Side-chain changes in a nanobody against the Obg domain

The site on the Obg domain of the GTPase Obg from Ralstonia pickettii posed an awkward chemical problem. It consisted mostly of loops rich in glycine, with acidic and basic side chains scattered among a few aromatic ones. Covering such a surface strips water from charges and backbone groups, which then need new partners.

Target sequence: MKFIDEARIEVIAGDGGNGSASMRREKFVPFGGPDGGDGGRGGSVWAVADRNINTLIDYRFAKKHLARNGENGRGADCYGAAGDDITLRMPVGTAIYDADTEELIADLTIDGQRLCLAQGGEGGWGNIHFKSSTNRAPRQKTDGKAGERRNLRLELKVL

Starting nanobody sequence: ELQLVESGGGLVQAGGSLTVSCAASGFTVSTAKMGWSRQAPGKERELVAAIYRTGSTDYADTVKGRFTISRDNAKNTLYLQMNSLKPEDTAMYYCAKGRSGTGDDKYYWGQGTQVTVSG

The two are predicted to dock like this:
Amino acid sequence: MKFIDEARIEVIAGDGGNGSASMRREKFVPFGGPDGGDGGRGGSVWAVADRNINTLIDYRFAKKHLARNGENGRGADCYGAAGDDITLRMPVGTAIYDADTEELIADLTIDGQRLCLAQGGEGGWGNIHFKSSTNRAPRQKTDGKAGERRNLRLELKVL
Amino acid sequence: ELQLVESGGGLVQAGGSLTVSCAASGFTVSTAKMGWSRQAPGKERELVAAIYRTGSTDYADTVKGRFTISRDNAKNTLYLQMNSLKPEDTAMYYCAKGRSGTGDDKYYWGQGTQVTVSG
């Protein structure tokens, strides 16, 4: 196992959390007002070139790499926390291809070079954005968006 | 300090076009989800367009096909191109920054710019 030049992985960014359509309770008022917060963004998957790594062997064993979903928004203007990103460290000289299309995504030629492999999904807008003096019970909110999912082929060039 | 300053509002005839702008400072517009909201007198505030970090967009059904949200990252500016304007589009238009769910991230709104559609 002296010479590793290719690995195939799946990267899965987190989904965004949904916005909330909650309503603030107030005394003597049937509807207090919208207080639903945004959903958090999903975590992204990053690649970073690292000159101290010289093989793709870890990626032959660990094939799925998932970042965390964002949390849903909640009432009382409580936004959902963003999902944690993950970072995949790779040798300088790694070429990254989309395994489904065979298009080159990036060529990691510089130590510390950083690339987003899969973007986390955006969190939804909470109903707090629709508050007005004339509408005390807005039902509007948006859902979180799906994170990106990619099949990747990693190739370490051998000179 | 985060600031959002809208401009470009005015009076236009029905069927006309107008672009409103939002100059942002204290953050980079491409790192946040951004939107345009509007509020007409006696009506609720309505999110009419959003642009996300990825560049993907959403529109309210009432403006879809007529309005286009965009950004210029070099100028750190958000735009709303409004075509085929109708009297019911008359409103104060607000630029908005949503939350990402990290750190001390906050909602921000500008002061608004008035768009009036006559006729």

All structures and binding effects were computed from a model's assessment of the interface, and none was measured. Residues are numbered sequentially along each chain, without an antibody numbering scheme.

Trial 1. T54R changed a CDR2 threonine of the starting design that only grazed target Q119 and E122. Predicted binding was unchanged, and the change was set aside. The arginine lay against target Q119, formed a salt bridge with E148 and hydrogen-bonded to the A146 backbone. Binder Y52 and R53 lost hydrogen bonds, however, which may have cancelled the gain.

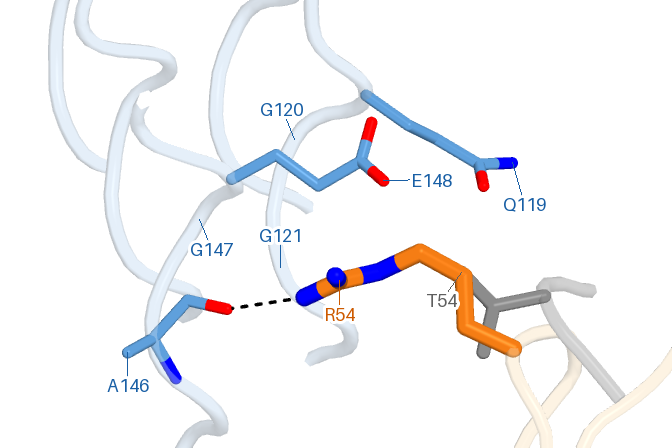
T54R is shown near target Q119, A146 and E148, with the old side chain gray, the new one orange and target residues blue. The close-ups each come from a single predicted structure, whose polar contacts are dashed; a bond that most other predictions lack is treated as absent in the text.

Trial 2. S56E replaced a CDR2 serine that had no steady contact with the target. The change was predicted to be tolerated, without benefit, and was not kept. The glutamate formed a salt bridge with target K145, while binder R53 lost its hydrogen bond to the target G120 backbone. Exposed ion pairs often barely repay the cost of shedding water, which may have applied here.

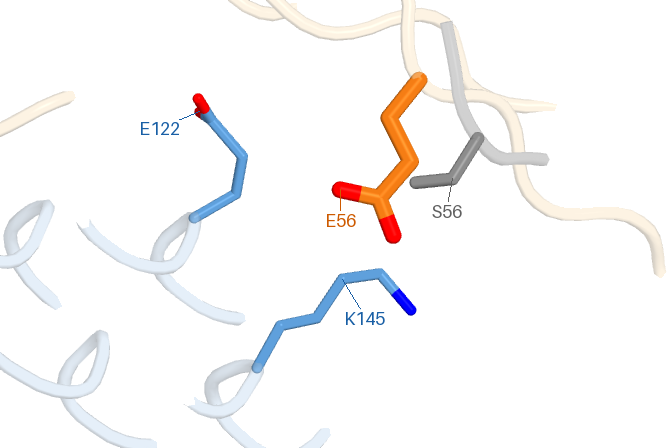
S56E is shown with target E122 and K145.

Trial 3. D58Q removed the charge from a CDR2 aspartate that formed a salt bridge with target K145. The variant underperformed the running best in silico and could not be placed reliably on the target. Glutamine can hydrogen-bond but cannot balance a lysine's charge, so this particular ion pair probably helped position the binder.

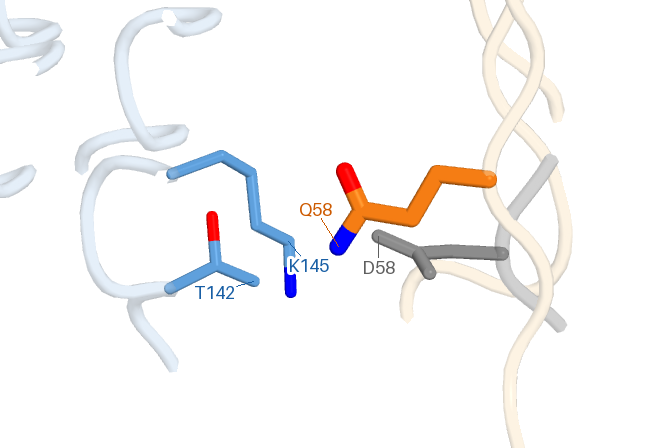
D58Q is shown with target T142 and K145.

Trial 4. S100Y put a large ring on a CDR3 residue whose backbone hydrogen-bonded to the backbone of target R41. Predicted binding was greatly reduced, and no trustworthy arrangement of the complex emerged. Backbone pairing requires a close approach, and the tyrosine may have been too bulky to allow it.

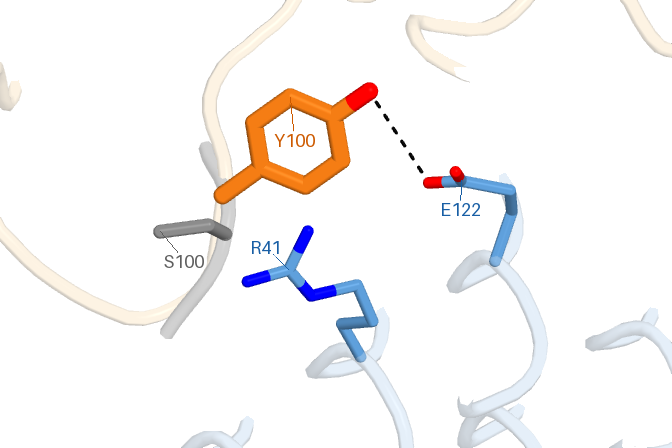
S100Y is shown with target R41 and E122.

Trial 5. R53L replaced a CDR2 arginine that lay against target Q119, hydrogen-bonded to the G120 backbone and held E122 through a salt bridge and its own backbone. It also sat near the like charge of target R41. The variant came out behind in the prediction, with its placement uncertain. Leucine would have removed the repulsion, but probably left target E122 without a polar side chain to engage.

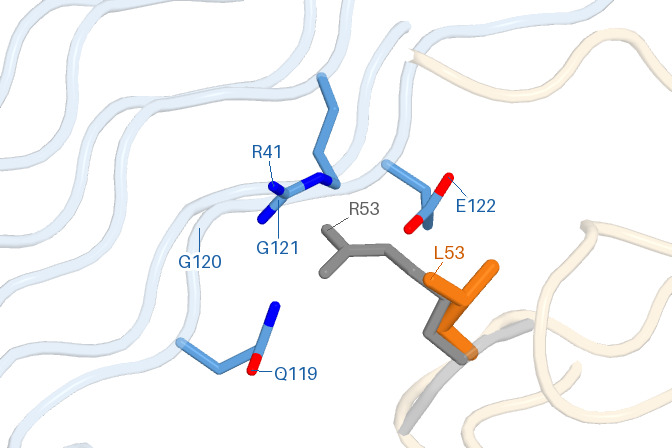
R53L is shown with target R41, Q119, G120 and E122.

Trial 6. R53T+T54R+G101Y+T102D altered CDR2 and CDR3 together. Binder R53 had paired with target E122, and binder G101 had shared a backbone hydrogen bond with target A82. Binder T54 had grazed target Q119 and E122, and binder T102 had grazed target R41 and A82. Predicted binding was improved, and this design became the running best. In a shifted pose, T53 hydrogen-bonded to target E122, R54 reached target A146 and E148, and D102 only brushed target R41. Binder Y101 lay against target R41, Q119 and E122 and hydrogen-bonded to the G120 backbone, while binder S100 lost its backbone pairing. The smaller threonine may have let the tyrosine take over the old arginine's place, though no single change could be credited.

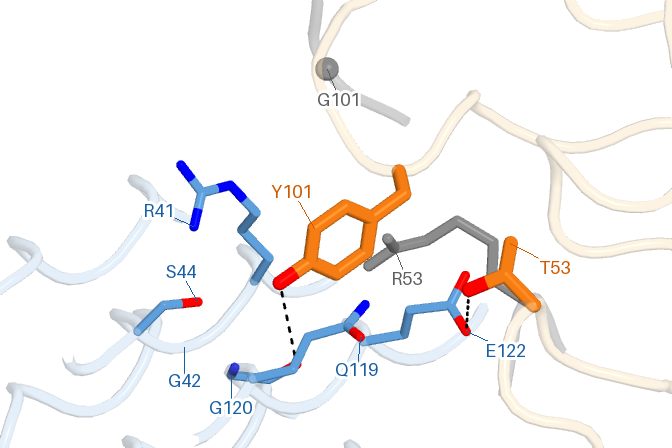
G101Y and R53T are shown with target R41, Q119, G120 and E122, with the old binder laid onto the new pose.

Trial 7. Y107P replaced a CDR3 tyrosine that hydrogen-bonded to target D38 and rested against H129. The change was predicted to be damaging and was dropped. Proline touched target I128 and H129, but the hydrogen bond was gone, and the pose moved, rearranging framework contacts. Either the missing hydroxyl or proline's constraint on the backbone could have been responsible.

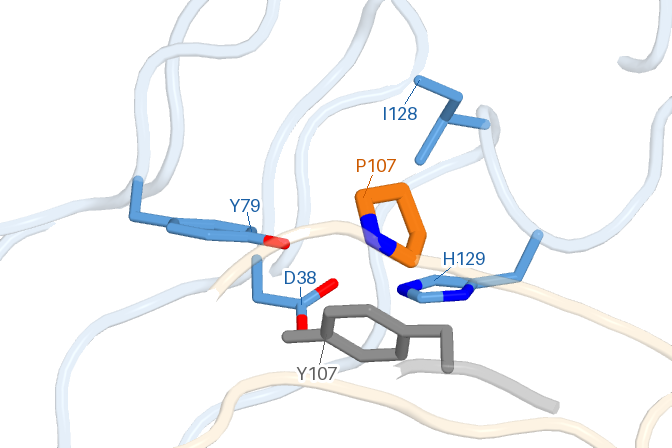
Y107P is shown with target D38, I128 and H129.

Trial 8. V29F enlarged a CDR1 valine that made no lasting contact with the target. It came out level with the running best in the prediction and was not kept. The phenylalanine did not engage the target either. The pose shifted, and binder E44 traded target R136 and P138 for K131, apparently an even exchange.

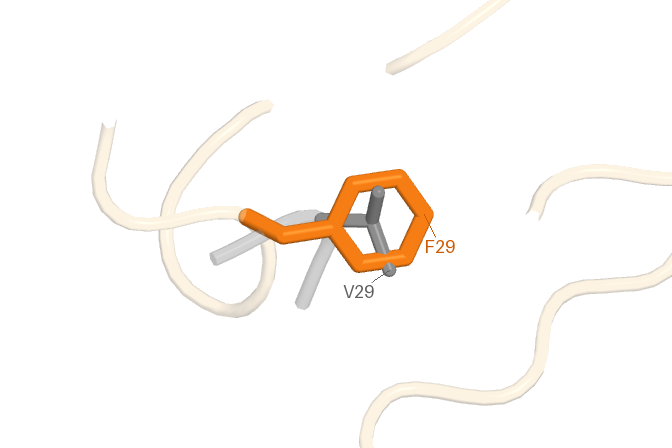
V29F is shown with the old binder laid onto the new pose and no target residue close enough to draw.

Trial 9. A32Y added a ring at another CDR1 position without a steady target contact. The variant slightly outperformed the running best in silico and replaced it. The tyrosine itself stayed off the target, but binder D102 gained a salt bridge with target R41, while binder R54 and R99 lost some packing. The small benefit was probably indirect, perhaps an adjustment of neighbouring loops.

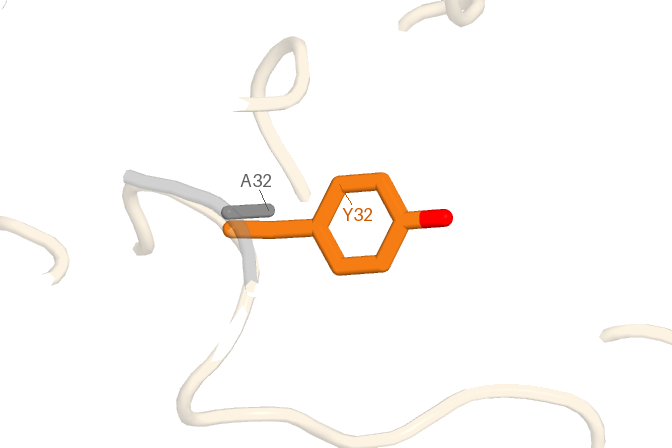
A32Y is shown with no target residue close enough to draw.

Trial 10. K33I+Y52M+D58Y+D102Q changed all three CDRs. Binder K33 had paired with target D38, hydrogen-bonded to the G123 and G124 backbones and leaned on W125. Binder Y52 had contacted target E122, W125, T142 and K145, while binder D58 and D102 had formed salt bridges with target K145 and R41, respectively. The variant fell far behind in the prediction and had no dependable pose. Removing so much charge pairing was a plausible cause, although the individual effects could not be separated.

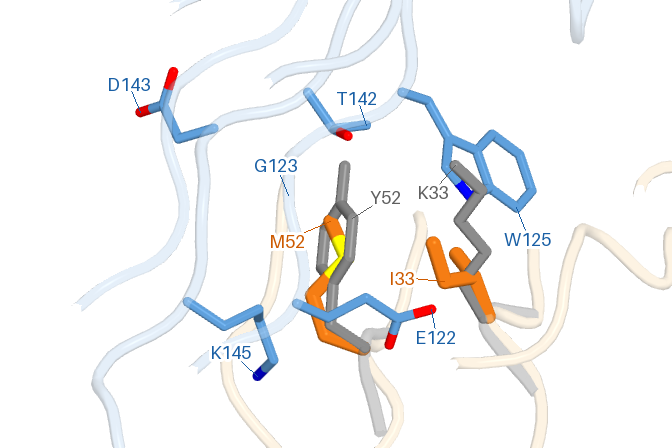
Y52M and K33I are shown with target E122, G123, W125 and K145, with the old binder laid onto the new pose.

Trial 11. S56E was made again, now on a running best in which the serine lightly touched target K145. The change was predicted to be advantageous and was carried forward. The glutamate lay against target K145 without a salt bridge. Nearby, binder R54 gave up its ion pair with target E148 and instead met target Q119, hydrogen-bonding to its backbone. This rearrangement may have supplied the benefit, and the contrast with trial 2 showed that a change's predicted value depended on the design around it.

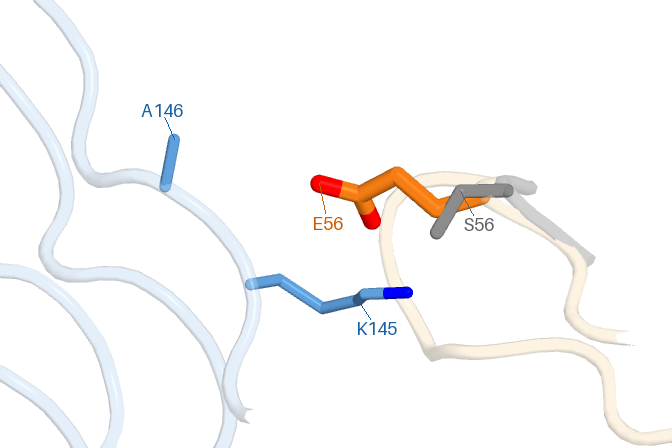
S56E is shown with target K145 and A146.

Trial 12. A96Y enlarged an alanine at the base of CDR3 that sat against target W125. Predicted binding was slightly reduced, so alanine stayed. The tyrosine kept that contact, reached target H129 and hydrogen-bonded to its backbone. However, binder L47 left target W125, and binder K33 and Y101 lost hydrogen bonds, suggesting that the ring displaced contacts worth a little more than its own.

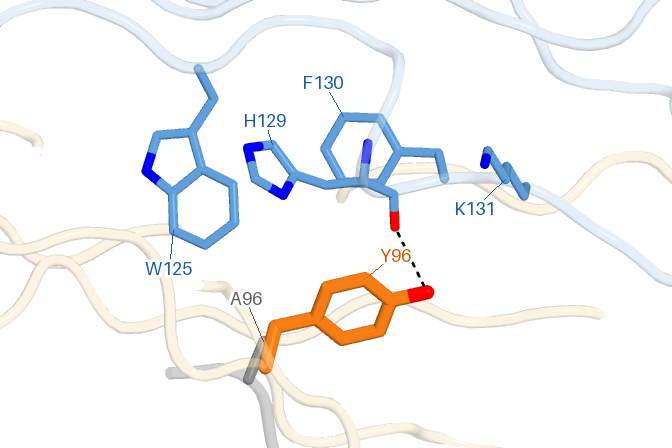
A96Y is shown with target W125, H129 and F130.

Trial 13. T31S+K33D+R54S+Y101R included a position, binder T31, with no steady target contact. Binder K33 had engaged target D38, G123, G124 and W125, and binder R54 had bonded to the backbones of target Q119 and A146. Binder Y101 had nestled among target R41, S44, Q119, G120 and E122. The combination was predicted to be severely damaging, and the complex could not be modelled with confidence. An aspartate facing target D38 and an arginine near target R41 could both have been repelled, but neither was tested alone.

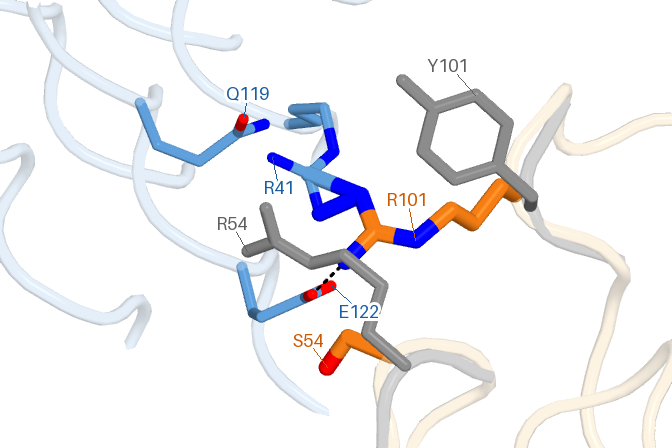
Y101R and R54S are shown with target R41, Q119 and E122, with the old binder laid onto the new pose.

Trial 14. R99S shortened a CDR3 arginine that rested against target Y79. Predicted binding was unchanged, and the running best stood. The serine hydrogen-bonded to target D38, and binder D105 took up contact with target Y79, although some contacts elsewhere were lost. Neither the arginine's length nor its charge seemed essential.

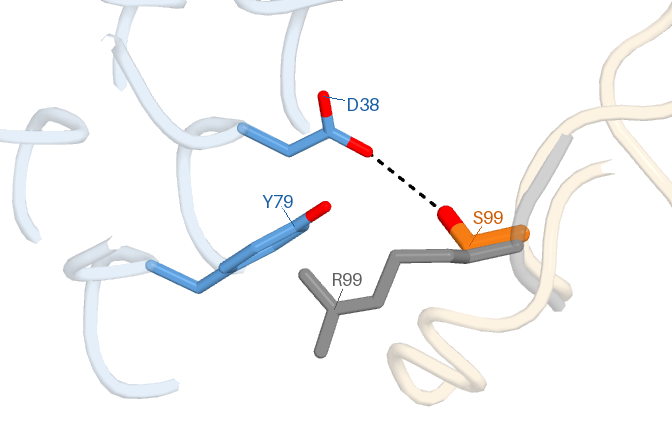
R99S is shown with target D38 and Y79.

Trial 15. R99V put valine in place of the same arginine beside target Y79. This variant underperformed by a wide margin in silico, with no reliable placement on the target. Since serine was tolerated, loss of the arginine could hardly explain it. Valine branches right next to the backbone and may have disturbed the loop's shape, though no contacts were available to confirm this.

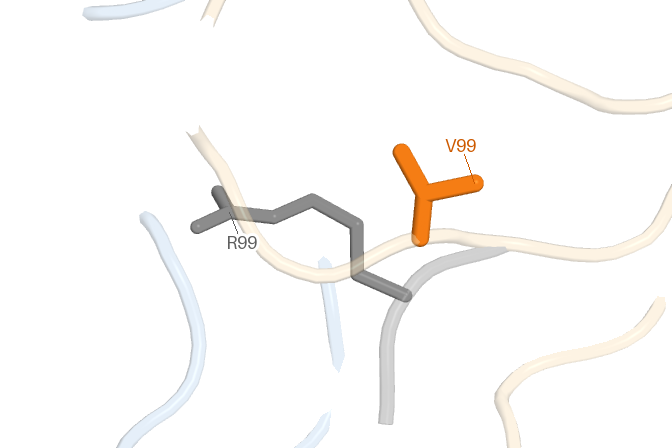
R99V is shown with no target residue close enough to draw.

Trial 16. R99M exchanged that arginine, still lying against target Y79, for methionine. The change was predicted to be tolerated but brought no gain and was not kept. Methionine contacted both target D38 and Y79. That an unbranched nonpolar chain fitted suggested that valine's difficulty lay in its shape more than its hydrophobicity.

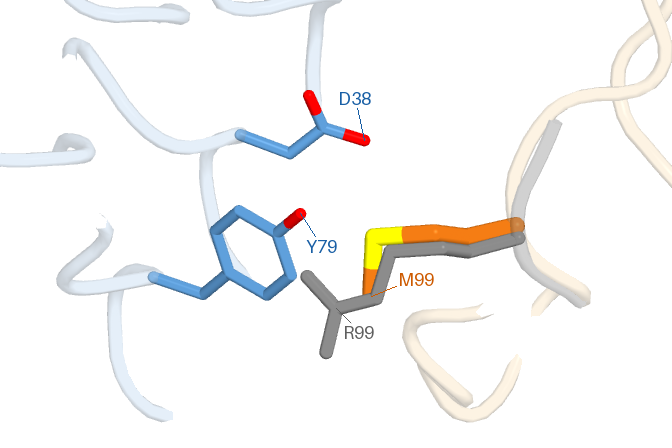
R99M is shown with target D38 and Y79.

Trial 17. Y101N replaced the CDR3 tyrosine that lay against target R41, Q119, G120 and E122 and hydrogen-bonded to S44 and the G120 backbone. Predicted binding was reduced, and tyrosine was retained. Asparagine touched only target R41, and binder R54 also lost its hold on target Q119. A short polar side chain apparently could not match the ring's surface or the reach of its hydroxyl.

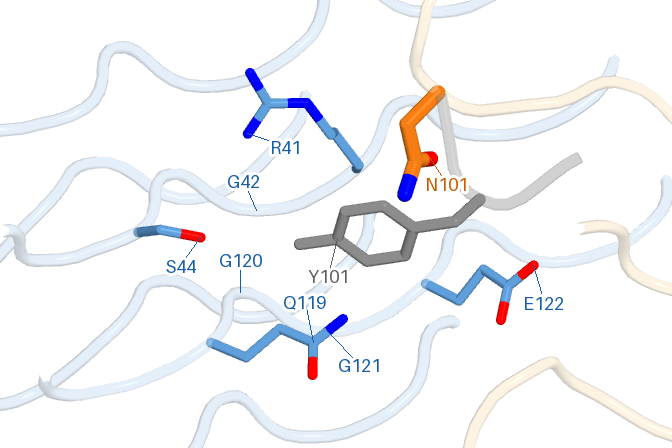
Y101N is shown with target R41, S44, Q119, G120 and E122.

Trial 18. K33M+T57W+D58K+R99W replaced the lysine paired with target D38, a threonine that skimmed target K145, the aspartate paired with that same K145, and the arginine beside target Y79. The variant came out far behind the running best in the prediction, and no credible pose was found. Losing the charge at binder position 33 and reversing it at 58 were likely contributors, the latter in keeping with trial 3. The bulky tryptophans may also have interfered.

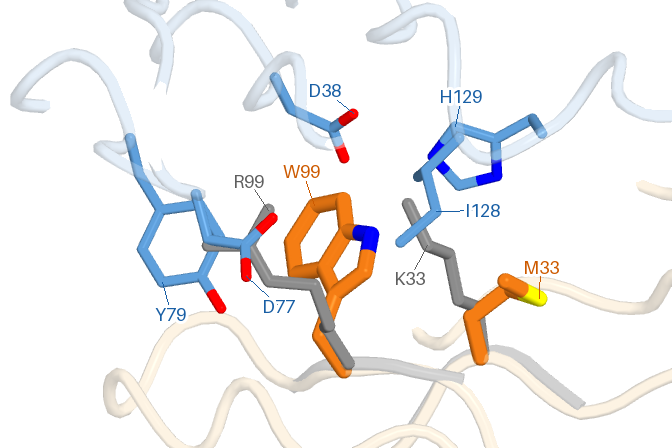
R99W and K33M are shown with target D38, Y79, I128 and H129, with the old binder laid onto the new pose.

The best design overall came from trial 11 and carried A32Y+R53T+T54R+S56E+G101Y+T102D. Its predicted binding was greatly improved over the start, and its interface was modelled with moderate confidence.

Final nanobody sequence: ELQLVESGGGLVQAGGSLTVSCAASGFTVSTYKMGWSRQAPGKERELVAAIYTRGETDYADTVKGRFTISRDNAKNTLYLQMNSLKPEDTAMYYCAKGRSYDGDDKYYWGQGTQVTVSG

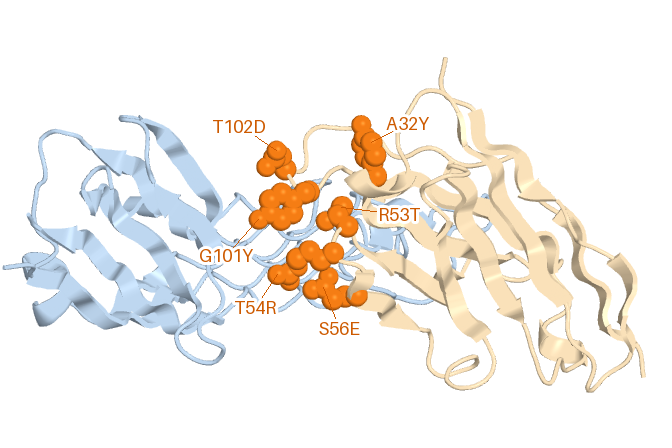
The whole final complex is shown with the target pale blue, the binder pale orange and the side chains that differ from the start as orange spheres.

Against this target, the predictions favored a binder that matched the scattered charges and supplied hydrogen bonds to exposed backbone. Binder K33 did both, at target D38, G123 and G124, although it was only ever replaced alongside other residues. Acidic side chains at binder positions 56 and 58 suited target K145, each with support from a single change, though the gain at 56 depended on context. Binder D102 paired with target R41, T53 gave target E122 a small polar partner, and R54 reached the target backbone at Q119 and A146.

The predictions also favored tyrosines that combined packing with hydrogen bonding, most clearly at binder positions 101 and 107. Binder L47, A50, Y52 and A96 surrounded target W125, with alanine slightly preferred to tyrosine at 96. Binder position 99 accepted arginine, serine or methionine, but not valine. The changes to avoid, by these predictions, were removing or reversing the paired charge at 58 and probably at 33, giving up the tyrosines at 101 and 107, and, at least in the starting design, placing leucine at 53 or a bulky ring at 100.